The target is a carbon-nitrogen hydrolase family protein from Bacillaceae.

Target sequence: MVVEHLLLQEKNSITIALAQISVIDGDIISNIKKHCDVIETTGKNNGDFVIFPELSLTGYELDRANQLAFSIKDERLIDIQNCCINNKVNAVVGAPVRLGKDLFICSLIFFKDGTFELYIKHFLHPGEEHYFIPGDLNPKVIEKNEIFSFAICADSSSPIHSSNAYYINTSVYITSALLSTNGYENDTMVLQHTAKYYNMTVLMANYCGETGGYKAAGGSCAWNSKGKLIGKMAPNTEGLLIIECTDTREWLLNKIIAF

Starting minibinder sequence: MKLPEELKNEEIKKLLREALEKVRKTDDIDEMVDAMFEFKKKVKDKYDPDEVFVATHFLLFTAEKMSPDPQKLFWKFKEKLYEEQ

Computed backbone of the complex, before any changes:
């Protein structure tokens, strides 16, 4: 599935924020408010896109996923959709989603024009398969001459997943994750090499703090297509890591905003 | 089988071919994982990290394509890597 957003008379540069946040497990109302605040801050800093961690609307809640799950037309999502429109920001937001009788771990991709796309996690972590179904949808998003594709956590470590991103001409490979302190170094080393091997810019948005009984490593970061680190958040800082692709297609750290 | 052209080191290519042969000869996920992990042990800290990544990536890609359960294969291999760190 391919989504194109044609932009007329705009700069070719693109600015992307990685949102490193903590959330309140199970408190959807508070988490939606926090997401809207982050989207607004992204817009005030000229961000075109903001990427949130895995399952960011609910926290990492497997046992309660059935009760917490969103439908596609869930009224609770309207505030996020309006926030994206009003602030002219696209947002990648994590949520458990019900489609029919089945539950999926999803990235909800809200566009500033009011449209919406869904990415479904392909590689479920052990334990997740008791609650969720793996997906096989791979939306392709084009924004300001960059081709985006998406991953959730372990997806980006699978060669089948990253090779597919390459074959559909991905230039920006986005991972929304919960990376714990135990696995952080290995997983980010794989992401770095993936960026270099496939000549893709790779972005990873992680939590800080605790969710679902896991201590998140923080360290949200990005690598350019040569495997060079563009920027990295401190482990315990809530905030935005803001990167920019210039008109000459160089990826640079723009700024870090601590909350 | 044609190995990735990025691999220049003949010993890595030899080890990779041996691991690929083991993976191709079985449908048993644990045997596939053992073959891949044995490869990782043999190349640990001995070679150019870029080439080790390429070889490991190709080996896991091949195993996932051939496996009756790529999800289970992937996670068993990843768990073994974490245990040995």
């Amino acid at each position: 599935m391919v989504v194109e957003h044609l932009l007329l008379q705009e700069k070719n540069s693109i600015t992307i924020a990685l949102a490193q946040i903590s959330v309140i497990d199970g408190d959807i109302i508070s988490n939606i408010k926090k997401h809207c605040d982050v989207i607004e801050t992204t817009g005030k800093n000229n961000g075109d896109f903001v990427i949130f961690p895995e399952l960011s609307l609910t926290g990492y809640e497997l046992d309660r996923a059935n009760q917490l799950a969103f439908s596609i037309k869930d009224e609770r999502l309207i505030d996020i959709q309006n926030c994206c429109i009003n602030n002219k920001v696209n947002a990648v937001v994590g949520a458990p989603v019900r489609l029919g009788k089945d539950l999926f771990i999803c990235s909800l991709i809200f566009f500033k024009d009011g449209t919406f796309e869904l990415y479904i996690k392909h590689f479920l972590h052990p334990g997740e398969e008791h609650y969720f179904i793996p997906g096989d949808l791979n939306p392709k998003v084009i924004e300001k001459n960059e081709i985006f594709s998406f991953a959730i956590c372990a997806d980006s470590s699978s060669p089948i997943h990253s090779s597919n991103a390459y074959y559909i001409n991905t230039s920006v490979y986005i991972t929304s994750a919960l990376l714990s302190t135990n696995g952080y170094e290995n997983d980010t080393m794989v992401l770095q090499h993936t960026a270099k091997y496939y000549n893709m810019t790779v972005l990873m948005a992680n939590y800080c703090g605790e969710t679902g009984g896991y201590k998140a490593a923080g360290g949200s970061c990005a690598w350019n297509s040569k495997g060079k680190l563009i920027g990295k958040m401190a482990p315990n800082t809530e905030g935005l890591l803001i990167i920019e692709c210039t008109d000459t297609r160089e990826w640079l750290l723009n700024k870090i905003i601590a909350f | 089988m044609k190995l990735p052209e990025e691999l220049k080191n003949e010993e890595i290519k030899k080890l990779l071919r041996e691991a690929l042969e083991k993976v191709r000869k079985t449908d048993d996920i644990d045997e596939m994982v053992d073959a891949m992990f044995e490869f990782k042990k043999k190349v640990k800290d001995k070679y150019d990290p870029d080439e080790v990544f390429v070889a490991t990536h190709f080996l896991l890609f091949t195993a996932e394509k051939m496996s009756p359960d790529p999800q289970k294969l992937f996670w068993k291999f990843k768990e073994k890597l974490y245990e040995e760190q």

All structures and binding effects described here are computed predictions, not experimental measurements.

The first variant changes Phe74→Tyr in helix 4 of the binder and ranks far worse than the starting design. Phe74 rests against the target's Phe123, Ala154, Ser157 and Ser158, whereas the tyrosine variant cannot be placed reliably on the target. The added hydroxyl may find too little room, or be buried without a hydrogen-bond partner. The starting design remains the template.

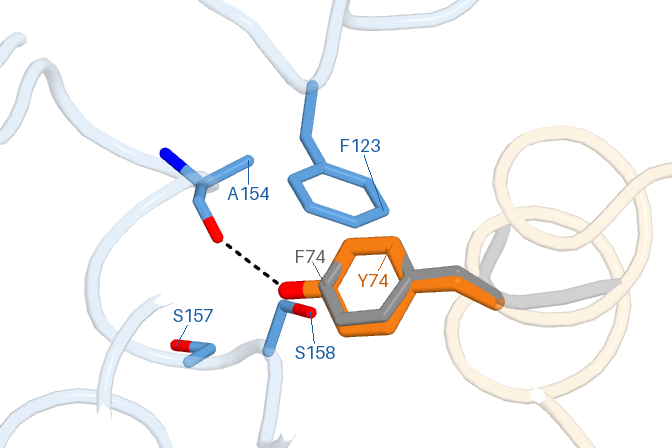
Phe74→Tyr beside target Phe123, Ala154, Ser157 and Ser158, with the old side chain gray, the new one orange and the target's residues blue. Here and below, any dashes link polar atoms that lie close in one sampled model; the text counts only contacts that most of the models share.

Phe53→Leu and Glu64→Tyr, both in helix 3, give a far poorer predicted binder. In the template, Phe53 lies against target Val190, His193 and Tyr197, while Glu64 hydrogen-bonds to target Ser158 and the backbone of Ile160. The variant has no dependable binding arrangement. Either the loss of an aromatic face or the replacement of a carboxylate with a bulky ring could be responsible.

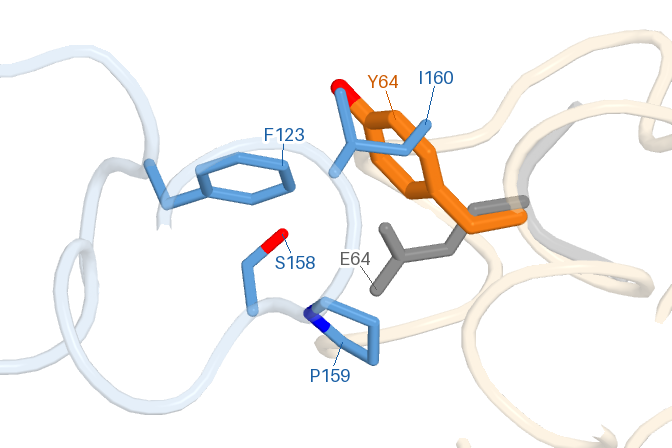
Glu64→Tyr, with the variant laid onto the template's pose, near target Phe123, Ser158, Pro159 and Ile160.

Together, Lys65→Leu in helix 3 and Gln71→Asn in helix 4 are expected to help. Leucine keeps lysine's contact with target Ile160, offering that nonpolar side chain an uncharged partner. The shorter asparagine still touches target Phe123 and hydrogen-bonds to the backbone of Leu124, but gives up glutamine's bond to the backbone of His122. The gain cannot be assigned to either change alone, and both enter the template.

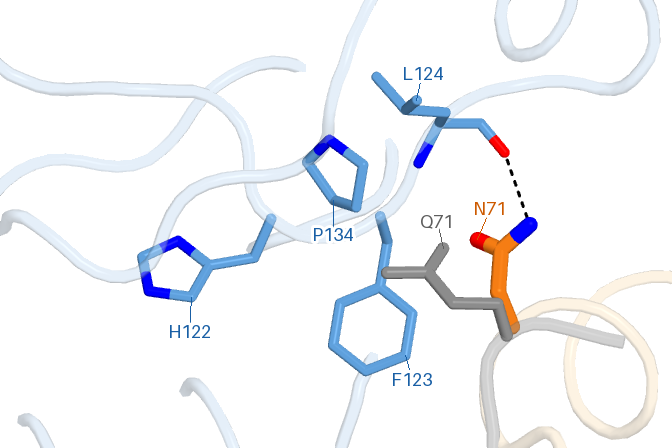
Gln71→Asn beside target His122, Phe123, Leu124 and Pro134.

Glu6→Met, in a binder loop, leaves the ranking about the same. Both side chains lean on target Tyr197, so this contact appears indifferent to charge. The template keeps Glu6.

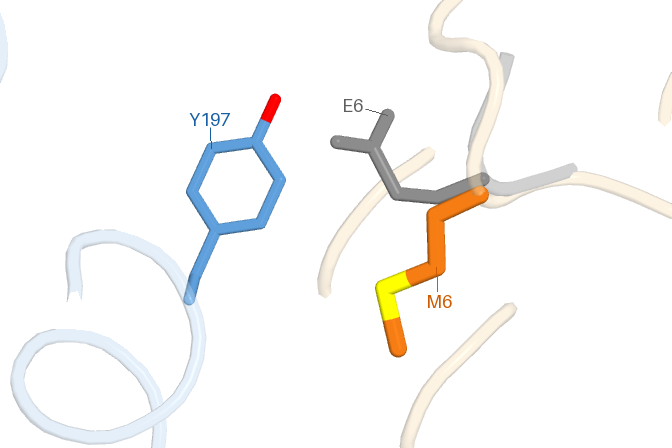
Glu6→Met next to target Tyr197.

With Phe53→Ile and Glu64→Ser, the design ranks far worse. In the template, Phe53 spans target Val190, His193, Thr194 and Tyr197, and Glu64 touches target Phe123 and Ile160 besides making its hydrogen bonds. The variant's position on the target is uncertain. Isoleucine may cover the helical patch poorly, and serine may be too short to reach glutamate's partners, but the two effects cannot be separated.

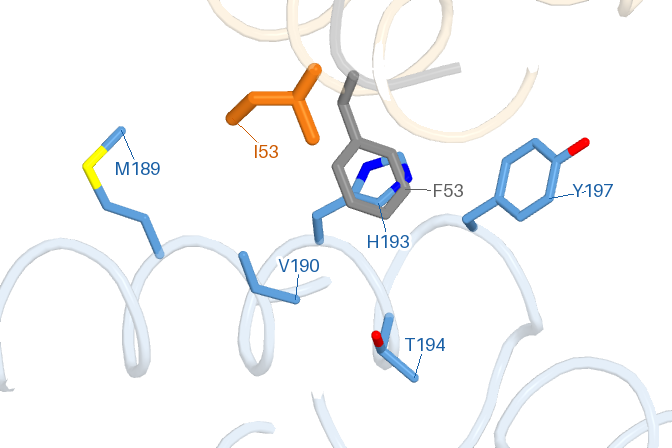
Phe53→Ile among target Met189, Val190, His193, Thr194 and Tyr197.

Another pair in helix 3, Leu60→Lys and Glu64→Gln, is expected to hurt greatly. Lys60 still meets target Pro159, and Gln64 retains the hydrogen bonds to target Ser158 and the Ile160 backbone. Position 64 and binder Phe74 both lose touch with target Phe123, and binder Tyr82 leaves target Gly183. These shifts seem modest for so large a drop. Placing a charge beside proline, or removing the charge at position 64, may matter more than the contacts reveal.

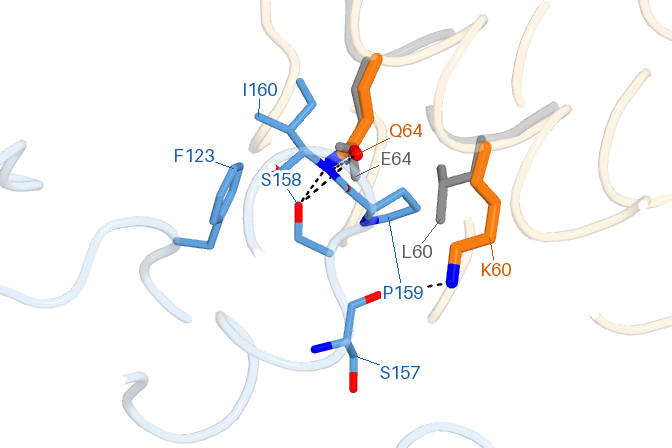
Leu60→Lys and Glu64→Gln near target Phe123, Ser157, Ser158, Pro159 and Ile160.

Asp50→Asn, also in helix 3, makes a poorer predicted binder. Aspartate forms a salt bridge with target Lys196, while neutral asparagine only grazes that lysine and His193. Binder Tyr82 also loses its contact with target Asn186 and its hydrogen bond to Asp187. Since the two side chains are nearly the same size, the negative charge is probably what matters.

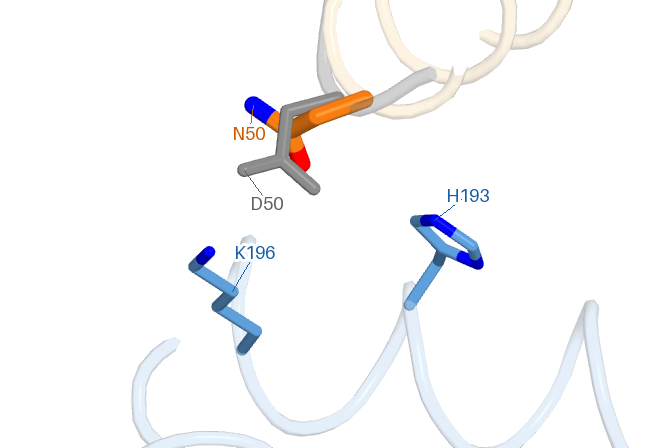
Asp50→Asn beside target His193 and Lys196.

The next variant carries Asn71→Asp and ranks far worse than the template. Aspartate stays against target Phe123 but loses the hydrogen bond to the Leu124 backbone. The amides of asparagine and glutamine can donate a hydrogen to a backbone carbonyl, whereas a carboxylate cannot. This position therefore seems to need a donor, and Asn71 stays.

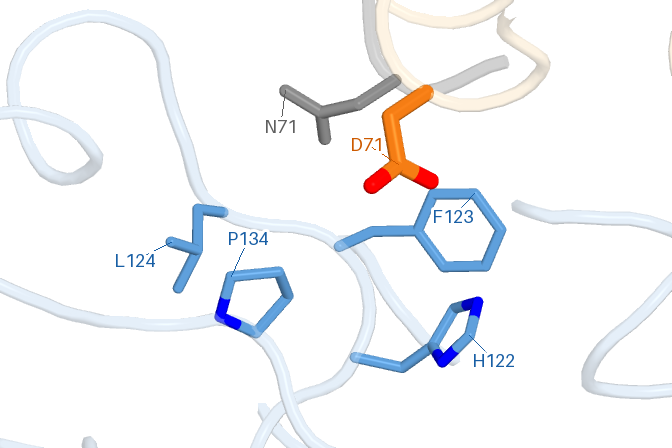
Asn71→Asp beside target His122, Phe123, Leu124 and Pro134.

Combining Leu60→Ser with Phe61→Tyr in helix 3 is expected to hurt. Serine still touches target Pro159. Tyrosine keeps phenylalanine's contacts with target Pro159 and Ile160 and also reaches Ser163, while binder Tyr82 loses target Gly183. Both changes put hydroxyls against a nonpolar patch, which may outweigh the added contact, though neither is tested alone.

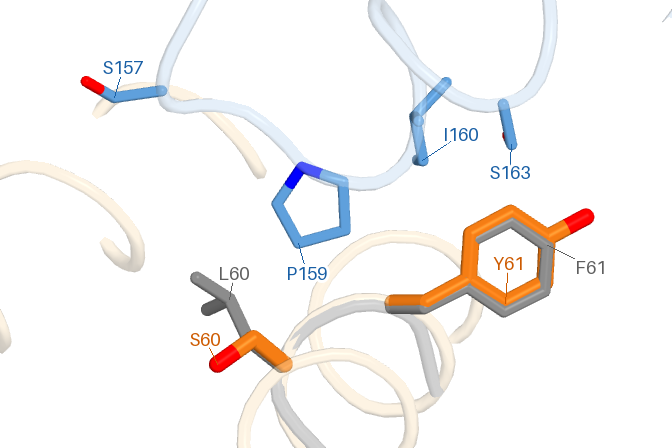
Leu60→Ser and Phe61→Tyr near target Ser157, Pro159, Ile160 and Ser163.

Phe74→Val yields a better predicted binder. Valine keeps only the contact with target Phe123, giving up Ala154, Ser157 and Ser158. Its neighbors adjust: binder Lys78 now touches and hydrogen-bonds to target Ser157, and binder Glu64 settles against target Ser158 while losing its bond to the Ile160 backbone. Taken with the tyrosine result, this suggests a crowded site where a smaller nonpolar residue lets polar neighbors reach the serines. Val74 joins the template.

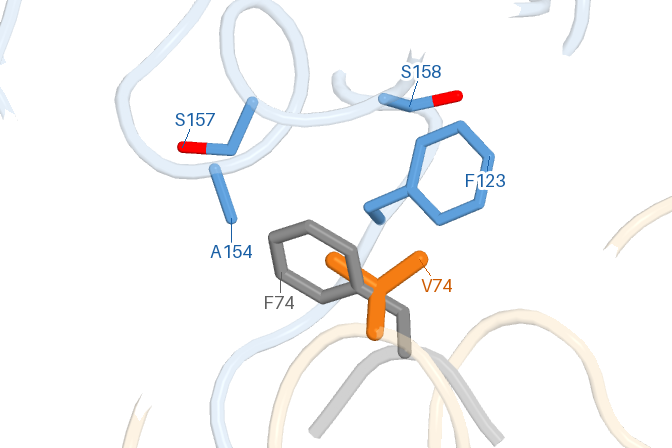
Phe74→Val beside target Phe123, Ala154, Ser157 and Ser158.

After Leu81→Val in helix 4, the ranking is essentially unchanged. Valine touches target Asn186 as leucine does, and binder Phe53 loses its contact with target Thr194 at no evident cost. Either aliphatic side chain appears adequate, and Leu81 is retained.

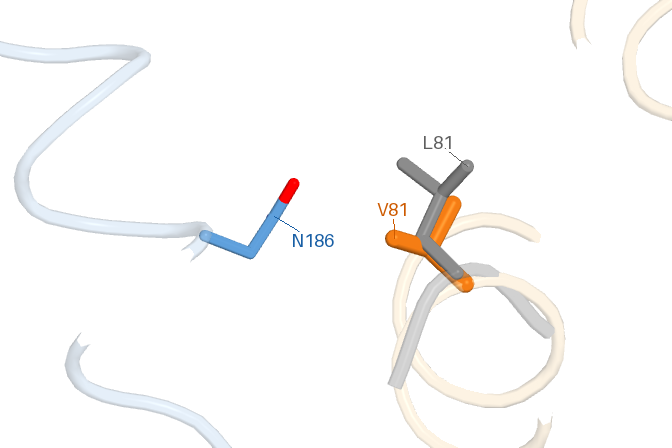
Leu81→Val next to target Asn186.

Trp75→Gln, in the same helix, ranks far worse. Tryptophan hydrogen-bonds to the backbone of target Leu124 and lies across Leu124, His125, Pro126 and Ala154. Glutamine preserves that bond and adds one to target Glu129, but no longer touches His125 or Ala154. Elsewhere, binder Asn71 gains a bond to the target His122 backbone, while binder Asp50, Phe53 and Tyr82 lose contact area with target Lys196, Thr194 and Asn186, respectively. The new hydrogen bonds apparently cannot replace the broad surface of the indole ring.

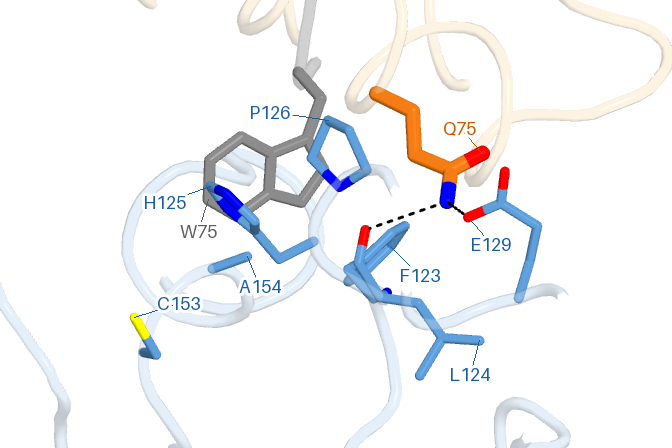
Trp75→Gln among target Phe123, Leu124, His125, Pro126, Glu129, Cys153 and Ala154.

A variant with Leu65→Ile and Leu81→Trp is a poorer predicted binder. Isoleucine only brushes target Ile160, while tryptophan keeps the contact with target Asn186 and adds a hydrogen bond to it. Binder Glu64 regains its bond to the target Ile160 backbone, but binder Phe53 leaves target Thr194 and binder Tyr82 no longer rests against target Asp187. The cause could be isoleucine's shorter reach or the bulk of tryptophan beside Tyr82.

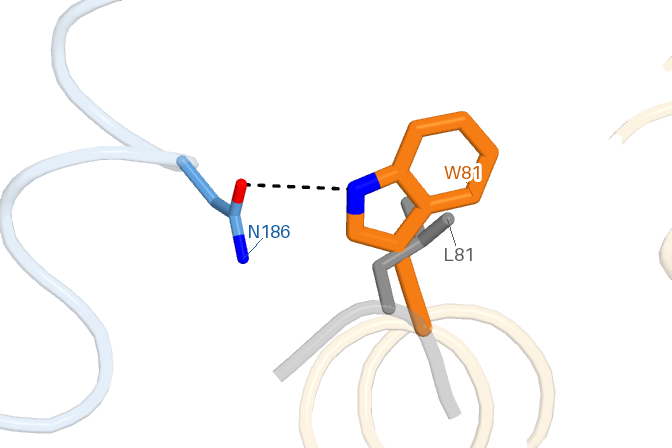
Leu81→Trp next to target Asn186.

Met66→Ile in helix 3 and Glu79→Gln in helix 4 make little difference to the ranking. Neither residue at position 66 engages the target consistently, and glutamate's faint contact with target Pro126 disappears with glutamine. Binder Glu64 regains its bond to the target Ile160 backbone, while binder Trp75 loses target Ala154 and Leu124, including the backbone hydrogen bond. The contacts do not explain why these losses cost so little. The template is unchanged.

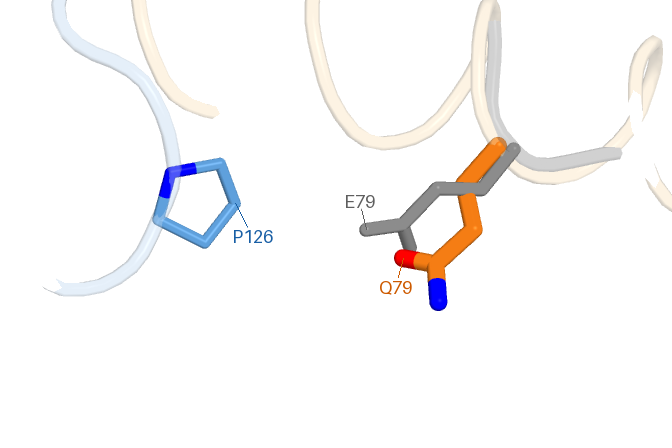
Glu79→Gln near target Pro126.

The best design overall carries Lys65→Leu, Gln71→Asn and Phe74→Val. It ranks far better than the starting design, and its interface is predicted with confidence.

Final sequence: MKLPEELKNEEIKKLLREALEKVRKTDDIDEMVDAMFEFKKKVKDKYDPDEVFVATHFLLFTAELMSPDPNKLVWKFKEKLYEEQ

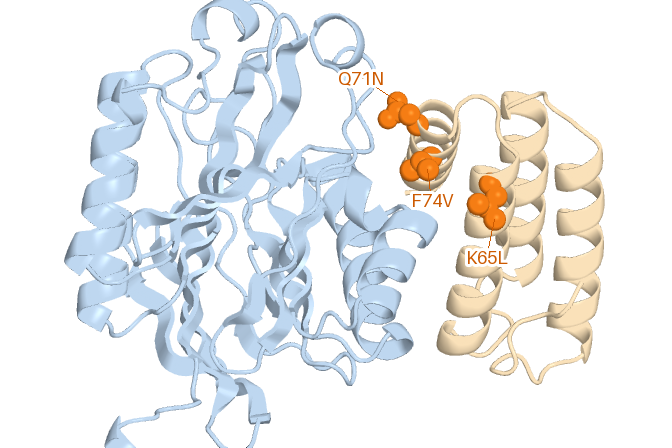
The final complex, with the target pale blue, the binder pale orange and the side chains that differ from the start as orange spheres.

Against this target, the predictions favor a binder whose helices 3 and 4 cover nonpolar patches and add a few well-matched polar groups. At the target loop from Phe123 to Pro126, they favor a short amide donor at binder position 71, a small nonpolar residue at 74 and tryptophan's broad ring at 75. Along the target helices, they favor a negative charge at binder position 50 for Lys196, while binder Lys78 and Tyr82, never varied, engage target Asp187.

Evidence from paired changes, which is less direct, supports keeping binder Phe53 against target Val190, His193 and Tyr197, binder Glu64 at target Ser158, and binder Leu60, Phe61 and Leu65 over target Pro159 and Ile160. Binder positions 6, 66, 79 and 81 tolerate some substitution, although tryptophan at 81 is suspect. The predictions argue against tyrosine at 74, aspartate at 71, neutralizing Asp50, making positions 60 and 61 more polar, and trading the ring of Trp75 for extra hydrogen bonds.